# Substitutions in a minibinder against a Burkholderia RimI-like enzyme

The target is the ribosomal protein S18 acetylase RimI-like enzyme from Burkholderia.

Target sequence: MNRSIVHDTPNPLIVHARTIPACTEHLDYFFGLYRGLLSGYFRQTLGWDDTFRRAAFRLSYPIDRCIAIVVESDDPCGVLVTQPHGDKAIEIALLLIDPAFQCKGIGMQVLQQVCDVASDSRLDVRLQTFRLNERASRFYRRHGFEIVDEDENYLFFCKRYIKTSA

Starting binder sequence: MTRAEELFKKIEKLLKEIKESGVNSGTRKRLYEIVEALNELMDISLSDPEAKKLYKKISKRVKSQFKEQFKNDKDFKKYEYEFPF

The two are predicted to dock like this:
Amino acid sequence: MNRSIVHDTPNPLIVHARTIPACTEHLDYFFGLYRGLLSGYFRQTLGWDDTFRRAAFRLSYPIDRCIAIVVESDDPCGVLVTQPHGDKAIEIALLLIDPAFQCKGIGMQVLQQVCDVASDSRLDVRLQTFRLNERASRFYRRHGFEIVDEDENYLFFCKRYIKTSA
Amino acid sequence: MTRAEELFKKIEKLLKEIKESGVNSGTRKRLYEIVEALNELMDISLSDPEAKKLYKKISKRVKSQFKEQFKNDKDFKKYEYEFPF
């Protein structure tokens, strides 16, 4: 659904991001990230009611589709949700990095992993971000995404897979 | 009638109303009510196998109906990214 910007700036002390399946105990943490990173954009666009947005979050991002982003321990520092977008693309439905872990290249590494897997499967990668979230837009453009559609609240991005010459 | 059965029937009624009425001034409220009802039914389903069956059945129906309506009705499409369907 919505993406927060990942505030990654290259850092010479590089950590290695890994992904593991999420579990039910992660739900409150993930919603906390969602609220902390996106509620400002929601308030300026679609509105934010905490009870409703928690309900909507649980329905949009069922825990069995959530992937925990981890670095040194198995304690999560972020969340990734992907889903099919037709037969020819994968959508990044959610990619959030804990502010305490931002600017360490974690979001860039996870985004690259998703894009590499998608490209190996001949799938484009799609996502959307709030128009107001200029930092997210710059982040995705820097990583090869281009705007393919927009509405009053969102920009829709696509990164096409890299064809291998025969 | 159990609470889970009440929620199931409430969602069915809301789905029918949205399908029959098209987009109007009450559409957004009905969508909100569906989200709230689905969430409560999901909570009940965590500990009640019959509620879990109802939840799976109705949530599949909600997603199928709204996927079709979002695709085919431009007045309805504006809700596509506001609601978790």
């Amino acid at each position: 659904m919505n993406r927060s910007i990942v505030h990654d700036t290259p850092n010479p002390l590089i950590v290695h991001a890994r992904t593991i399946p999420a579990c039910t105990e992660h739900l409150d943490y993930f919603f906390g990230l969602y609220r902390g990173l996106l509620s400002g954009y929601f308030r300026q666009t679609l509105g934010w009611d905490d009870t409703f947005r928690r309900a909507a979050f649980r329905l949009s991002y069922p825990i069995d589709r959530c992937i925990a982003i981890v670095v040194e321990s198995d304690d999560p520092c972020g969340v990734l949700v992907t889903q099919p977008h037709g037969d020819k693309a994968i959508e990044i439905a959610l990619l959030l990095i804990d502010p305490a872990f931002q600017c360490k290249g974690i979001g860039m590494q996870v985004l690259q992993q998703v894009c590499d897997v998608a490209s190996d499967s001949r799938l484009d990668v799609r996502l959307q971000t709030f128009r107001l979230n200029e930092r997210a837009s710059r982040f995705y453009r820097r990583h090869g995404f281009e705007i393919v559609d927009e509405d009053e609240n969102y920009l829709f991005f696509c990164k096409r897979y890299i064809k291998t010459s025969a | 009638m159990t609470r889970a059965e009440e929620l199931f029937k409430k969602i069915e009624k809301l789905l029918k109303e949205i399908k029959e009425s098209g987009v109007n001034s009450g559409t957004r409220k009905r969508l909100y009510e569906i989200v709230e009802a689905l969430n409560e039914l999901m909570d009940i389903s965590l500990s009640d196998p019959e509620a879990k069956k109802l939840y799976k059945k109705i949530s599949k129906r909600v997603k199928s109906q709204f996927k079709e309506q979002f695709k085919n009705d431009k007045d309805f499409k504006k809700y596509e990214y506001e609601f978790p369907f």

All structures and effects on binding described here are computational predictions, not measurements.

## 1. Y81L

The Y81L mutant shows essentially unchanged predicted binding. In the binder's helix 4, Y81 lies against target M1, Y154 and F156, while the smaller leucine keeps only Y154. The aromatic ring's additional contacts seem to contribute little. The starting sequence remains the best design so far.

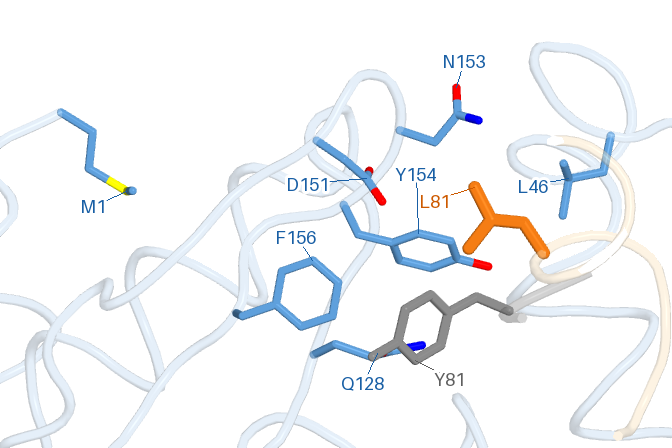
Y81L near target M1, Y154 and F156, with the old side chain gray, the new one orange and target residues blue. Here and below, any dashes link polar atoms that lie close in one sampled model; only those that persist from model to model count as bonds in the text.

## 2. V35A

V35A is predicted to make the binder bind the target worse. V35, in helix 2, sits against a hydrophobic patch formed by target F52, A55 and L59. With alanine, no reliable complex is modelled, perhaps because a lone methyl group cannot fill that space. Valine stays.

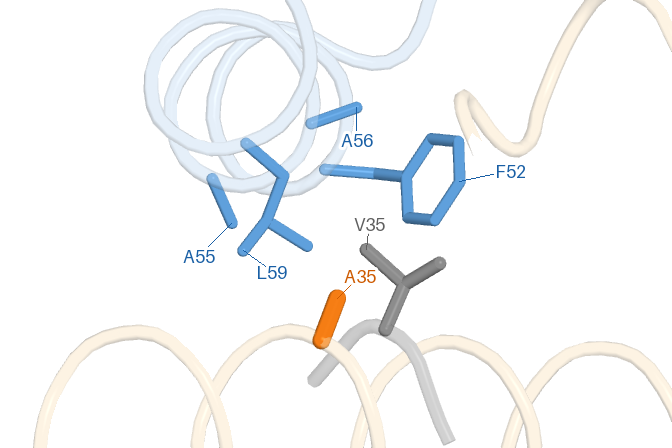
V35A with target F52, A55, A56 and L59.

## 3. V35E, L38I, M42P and Y81I

Binding-wise, the mutant combining V35E, L38I, M42P and Y81I is predicted to be severely impaired. Binder V35, L38 and M42 normally converge on target L59 from helix 2, and Y81 touches the target from helix 4, but the mutant has no dependable placement. A charge in the hydrophobic patch and a proline within a helix are both plausible causes, though neither is isolated. All four substitutions are dropped.

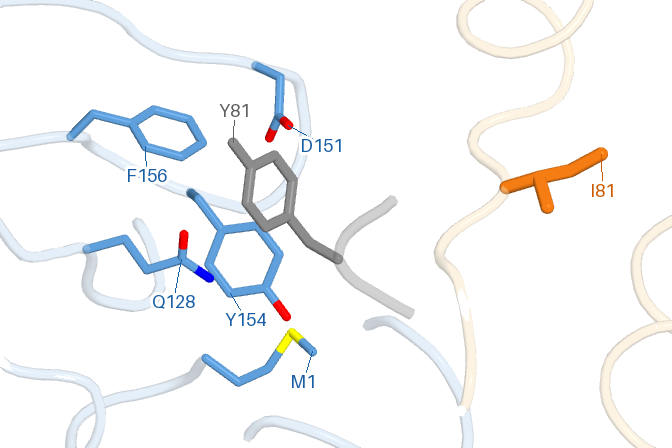
Y81I, with the mutant laid onto the earlier design's pose, near target M1, Y154 and F156.

## 4. F83M

Modelled engagement of the target persists about unchanged with F83M. In the binder's C-terminal loop, methionine rests on target F52 just as phenylalanine does, and binder N39 picks up a contact with target L59. A flexible nonpolar side chain apparently serves as well as a ring here. F83 is retained.

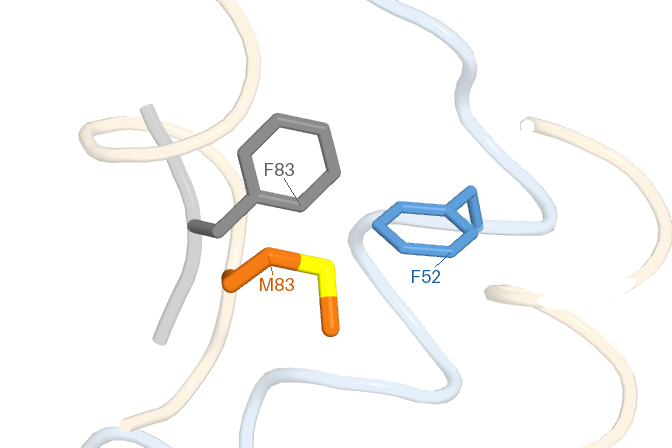
F83M beside target F52.

## 5. N39E

The N39E mutant shows improved predicted binding. In helix 2, N39 lies against target A55 and R58 and hydrogen-bonds to R58. Glutamate preserves the packing and forms salt bridges with target R54 and R58. Its longer reach and negative charge probably suit this basic stretch of the target. This becomes the best design so far.

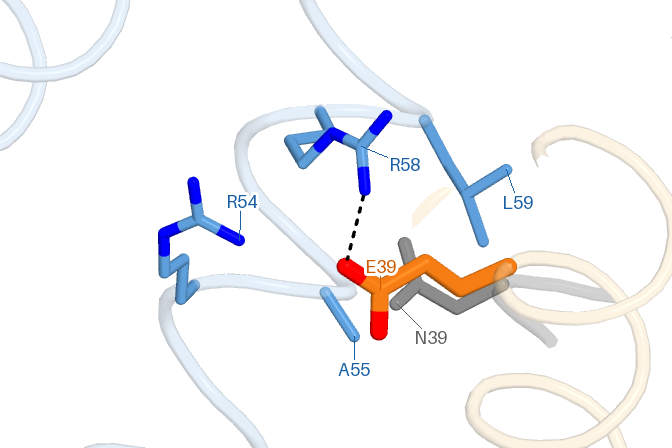
N39E with target R54, A55, R58 and L59.

## 6. E82L

E82L is expected to make the binder bind much worse. E82, in helix 4, leans on target L46 and makes a backbone hydrogen bond to target R53. With leucine, the complex has no trustworthy arrangement. The contacts do not explain this, since leucine has the same backbone groups and should suit a nonpolar neighbor. E82 stays for now.

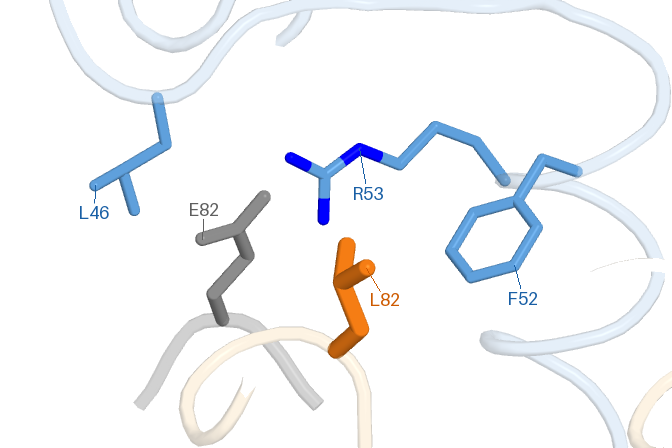
E82L near target L46, F52 and R53.

## 7. D43E

In predicted binding, the D43E mutant is about unchanged. Either acid at this helix 2 position forms a salt bridge with target R58, and the mutant adds a contact between binder E39 and target L59. The flexible arginine can presumably meet a carboxylate at either length. D43 is kept.

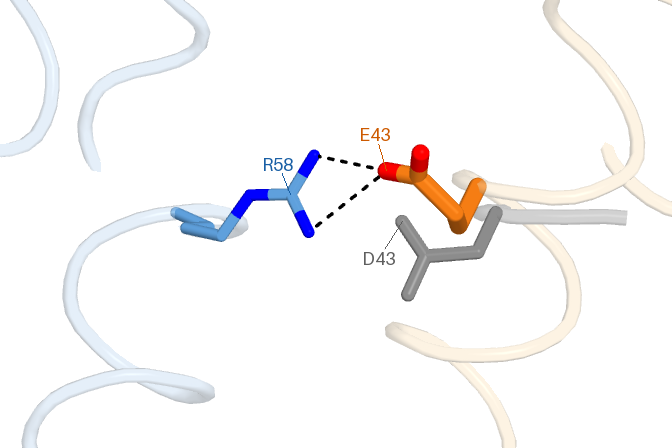
D43E beside target R58.

## 8. E36Y

Predicted engagement of the target intensifies sharply with E36Y. E36, in helix 2, has no lasting contact with the target. Tyrosine spreads across target T51, F52 and A55 and hydrogen-bonds to the F52 backbone. Covering this surface with a ring that also carries a hydroxyl likely explains the gain, which comes even though binder V35 loses touch with target A56, and binder E82 with target L46. The best design so far now carries E36Y and N39E.

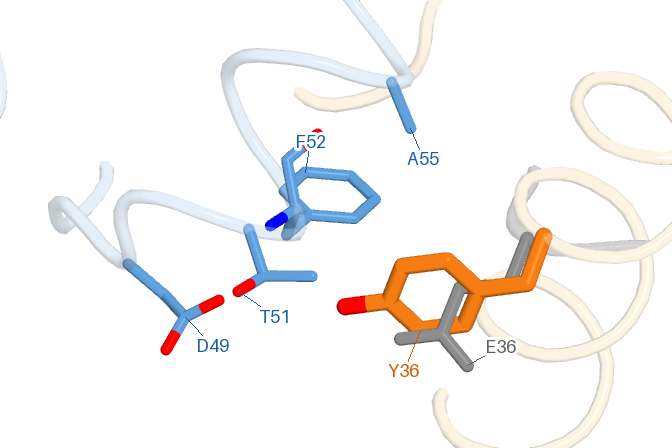
E36Y with target D49, T51, F52 and A55.

## 9. V62S

The V62S mutant shows much the same predicted binding. Neither valine nor serine at this helix 3 position contacts the target consistently, so the smaller, polar side chain has little direct way to affect the interface. The substitution is not carried forward.

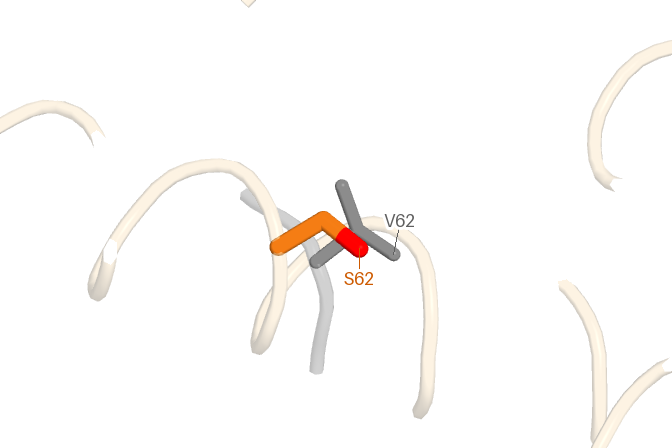
V62S, with no target residue close enough to be drawn.

## 10. V23A

With V23A, the binder is predicted to bind the target about as before. This loop position makes no persistent target contact with either side chain, so shortening it removes nothing from the interface. V23 stays.

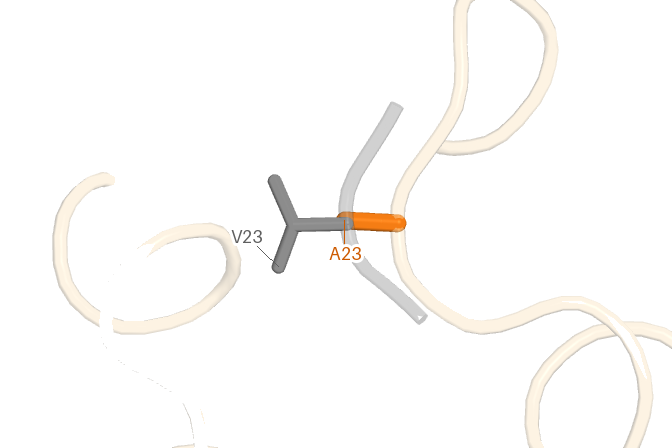
V23A, with no target residue near enough to appear.

## 11. P84V

As for binding, the P84V mutant is computed to be heavily impaired. P84, in the C-terminal loop, nestles against target A56, L59 and S60. Valine has a backbone hydrogen bond to S60 but packs against target M1 instead, while binder F85 moves onto target L59. Binder K63 also comes near target R65, an unfavorable pairing of positive charges. Proline's rigid ring may be what seats the loop on the target helix, and it is retained.

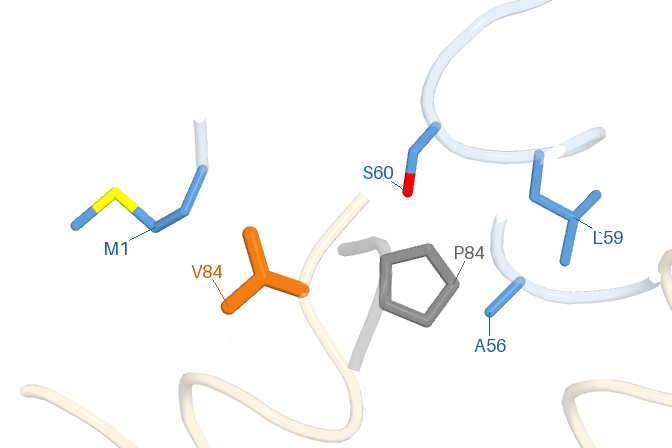
P84V with target M1, A56, L59 and S60.

## 12. P84T

Modelled engagement wanes greatly with P84T. Threonine holds none of proline's contacts with target A56, L59 and S60. Binder F85 again settles on target L59, and binder E82 gains a contact with target F52 but loses its backbone hydrogen bond to R53. Both a nonpolar and a polar replacement thus rearrange the tail, which suggests that proline's shape matters. P84 stays.

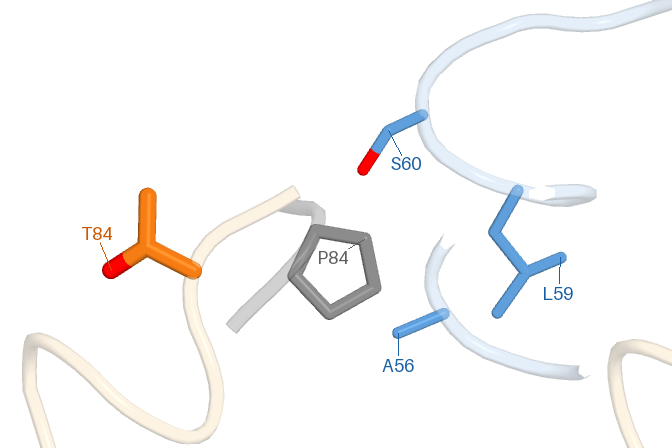
P84T with target A56, L59 and S60.

## 13. Y81D

The Y81D mutant shows greatly reduced predicted binding. In the best design so far, Y81 rests on target Y154. Aspartate only grazes that residue, and the binder shifts on the target. Since leucine is tolerated in mutant 1, the added charge is a likelier cause than the missing ring, possibly because target D151 is nearby. The substitution is discarded.

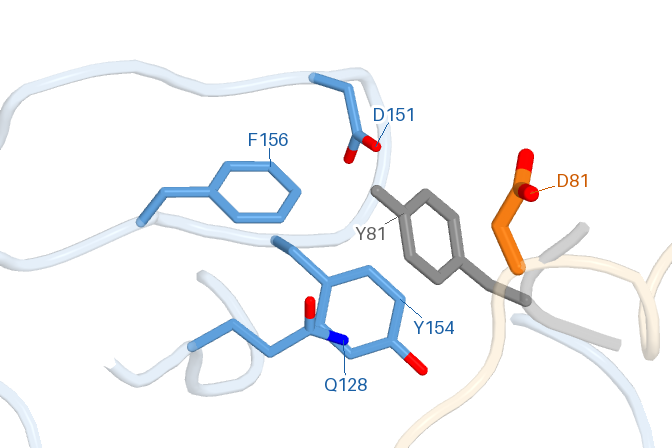
Y81D near target Q128, D151, Y154 and F156.

## 14. Y55F, E80K, Y81S and E82L

Together, Y55F, E80K, Y81S and E82L are predicted to make the binder bind better. In helix 3, binder Y55 only brushes target L59, whereas phenylalanine packs against it. In helix 4, E80 has no regular partner, but lysine forms a salt bridge with target D151. Binder position 81 leaves target Y154: serine packs against and hydrogen-bonds to target T45, and takes over from E82 the backbone hydrogen bond to target R53. L82 fits against target L46 and F52.

Elsewhere, binder R28 hydrogen-bonds to the backbone of target L46, binder Y79 packs against that same leucine, and binder V35 regains target A56. Binder E39 loses its salt bridge to target R54, and binder F83 leaves target F52.

Helix 4 appears to settle differently, with nonpolar and charged groups finding suitable partners. No single substitution can be credited, and the large predicted loss with E82L in mutant 6 suggests that L82 depends on its surroundings. All four enter the best design so far.

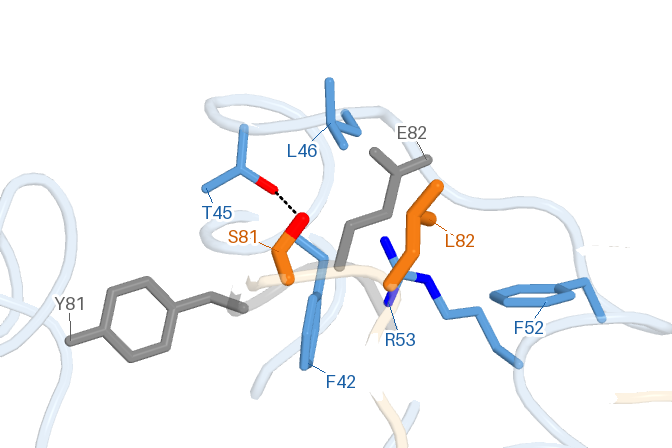
Y81S and E82L, with the old binder laid onto the new pose, near target T45, L46, F52 and R53.

## 15. Y32K, Y79Q, S81L and L82I

Binding-wise, the mutant with Y32K, Y79Q, S81L and L82I is predicted to be impaired. In helix 2, Y32 lies on target D49 and F52; lysine keeps F52 and forms a salt bridge with D49. In helix 4, Q79 lacks tyrosine's contact with target L46. L81 reaches L46 but gives up serine's hydrogen bonds to target T45 and R53. I82 only skims target F52 and R53, where leucine sits against L46 and F52.

The links from binder R28 to target L46 and from binder K80 to target D151 also disappear. A looser helix 4 probably outweighs the new salt bridge, although the individual effects cannot be separated. None is kept.

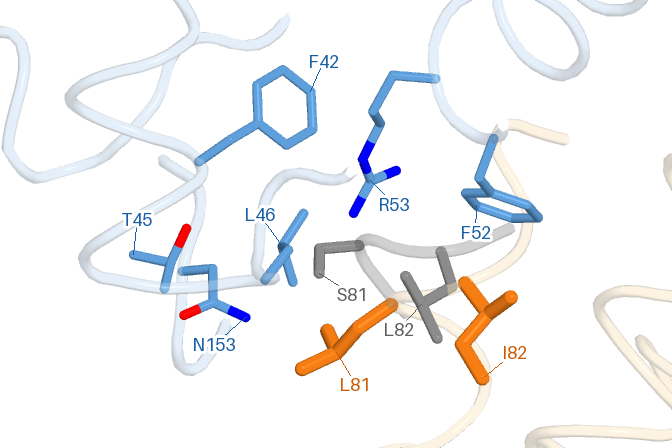
S81L and L82I near target T45, L46, F52 and R53.

## 16. E39A

Computed engagement falls steeply with E39A. Alanine touches target A55 and L59 and has a backbone hydrogen bond to R58, but cannot replace glutamate's salt bridge to that arginine. Binder Y36 also loses its hydrogen bond to target F52, while binder Y79 and K80 part from target L46 and D151. With asparagine between the two in predicted binding, this position seems to favor a polar side chain reaching R58, preferably an acid. E39 stays.

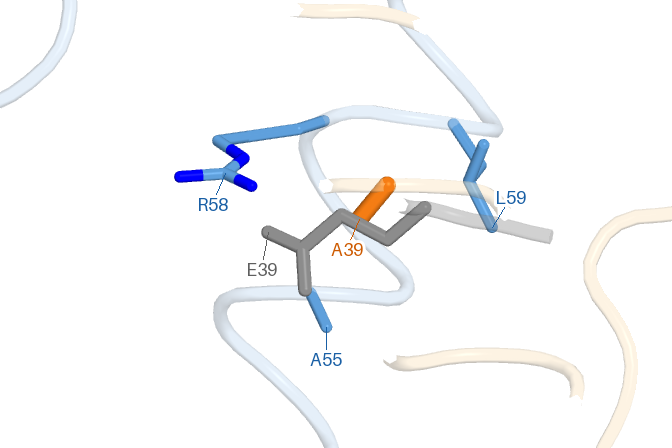
E39A with target A55, R58 and L59.

## 17. Y36V

The Y36V mutant shows far weaker predicted binding. Valine hardly reaches target T51 and A55, and both the packing and the hydrogen bond with target F52 are gone. Binder E39 and S81 gain contacts with target L59 and L46, respectively, but the Y79–L46, K80–D151 and S81–T45 links from binder to target are lost. Together with the glutamate result, this suggests that a large ring, possibly aided by its hydroxyl, matters more than nonpolar character alone. Y36 is retained.

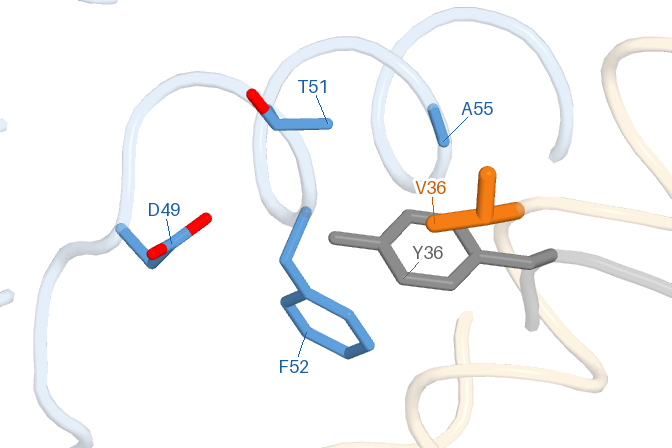
Y36V with target D49, T51, F52 and A55.

## 18. L31K

L31K is predicted to make the binder bind far worse. Both leucine and lysine at this helix 2 position only graze target F52, so direct contacts do not account for the drop. However, binder R28 and Y79 lose target L46, and binder S81 loses its hydrogen bond to target T45. Leucine may support the binder's own packing, which a charge could disturb. L31 stays.

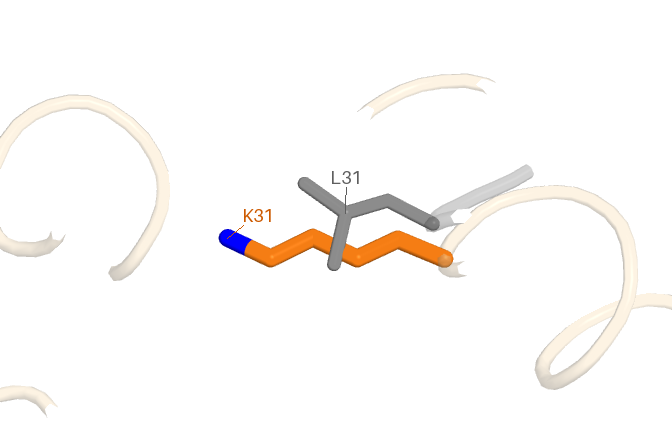
L31K, with no target residue within drawing range.

## The resulting design

The best design overall is mutant 14, which carries E36Y, N39E, Y55F, E80K, Y81S and E82L. Its predicted binding is far better than the starting sequence's, and its interface is modelled with confidence.

Final binder sequence: MTRAEELFKKIEKLLKEIKESGVNSGTRKRLYEIVYALEELMDISLSDPEAKKLFKKISKRVKSQFKEQFKNDKDFKKYKSLFPF

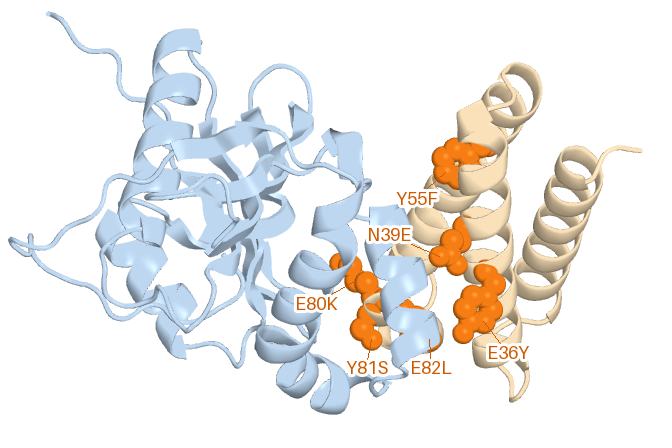
The whole final complex, with the target pale blue, the binder pale orange and side chains that differ from the start as orange spheres.

## What this target wants from a binder

The predictions favor nonpolar coverage of target F52, A55, A56 and L59, mainly from helix 2. Binder V35 sits centrally, with Y32, L38, M42 and helix 3's F55 around it. Binder position 36 favors tyrosine, which covers the target surface and hydrogen-bonds to the F52 backbone. Target R58 calls for acidic partners: glutamate at binder position 39, and either acid at 43.

In the binder's tail, the predictions favor proline at 84 against target A56, L59 and S60. Helix 4 does best with nonpolar Y79 and L82 on target L46, a small polar S81 at target T45, and a basic K80 facing target D151, with binder R28 also holding the L46 backbone. The helix 4 substitutions are supported only as a group with Y55F.

The predictions argue against shrinking binder residues 35, 36 or 39, replacing P84, placing lysine at 31 or aspartate at 81, and introducing L82 alone. The substitutions tried at binder positions 23, 62 and 83 make little predicted difference.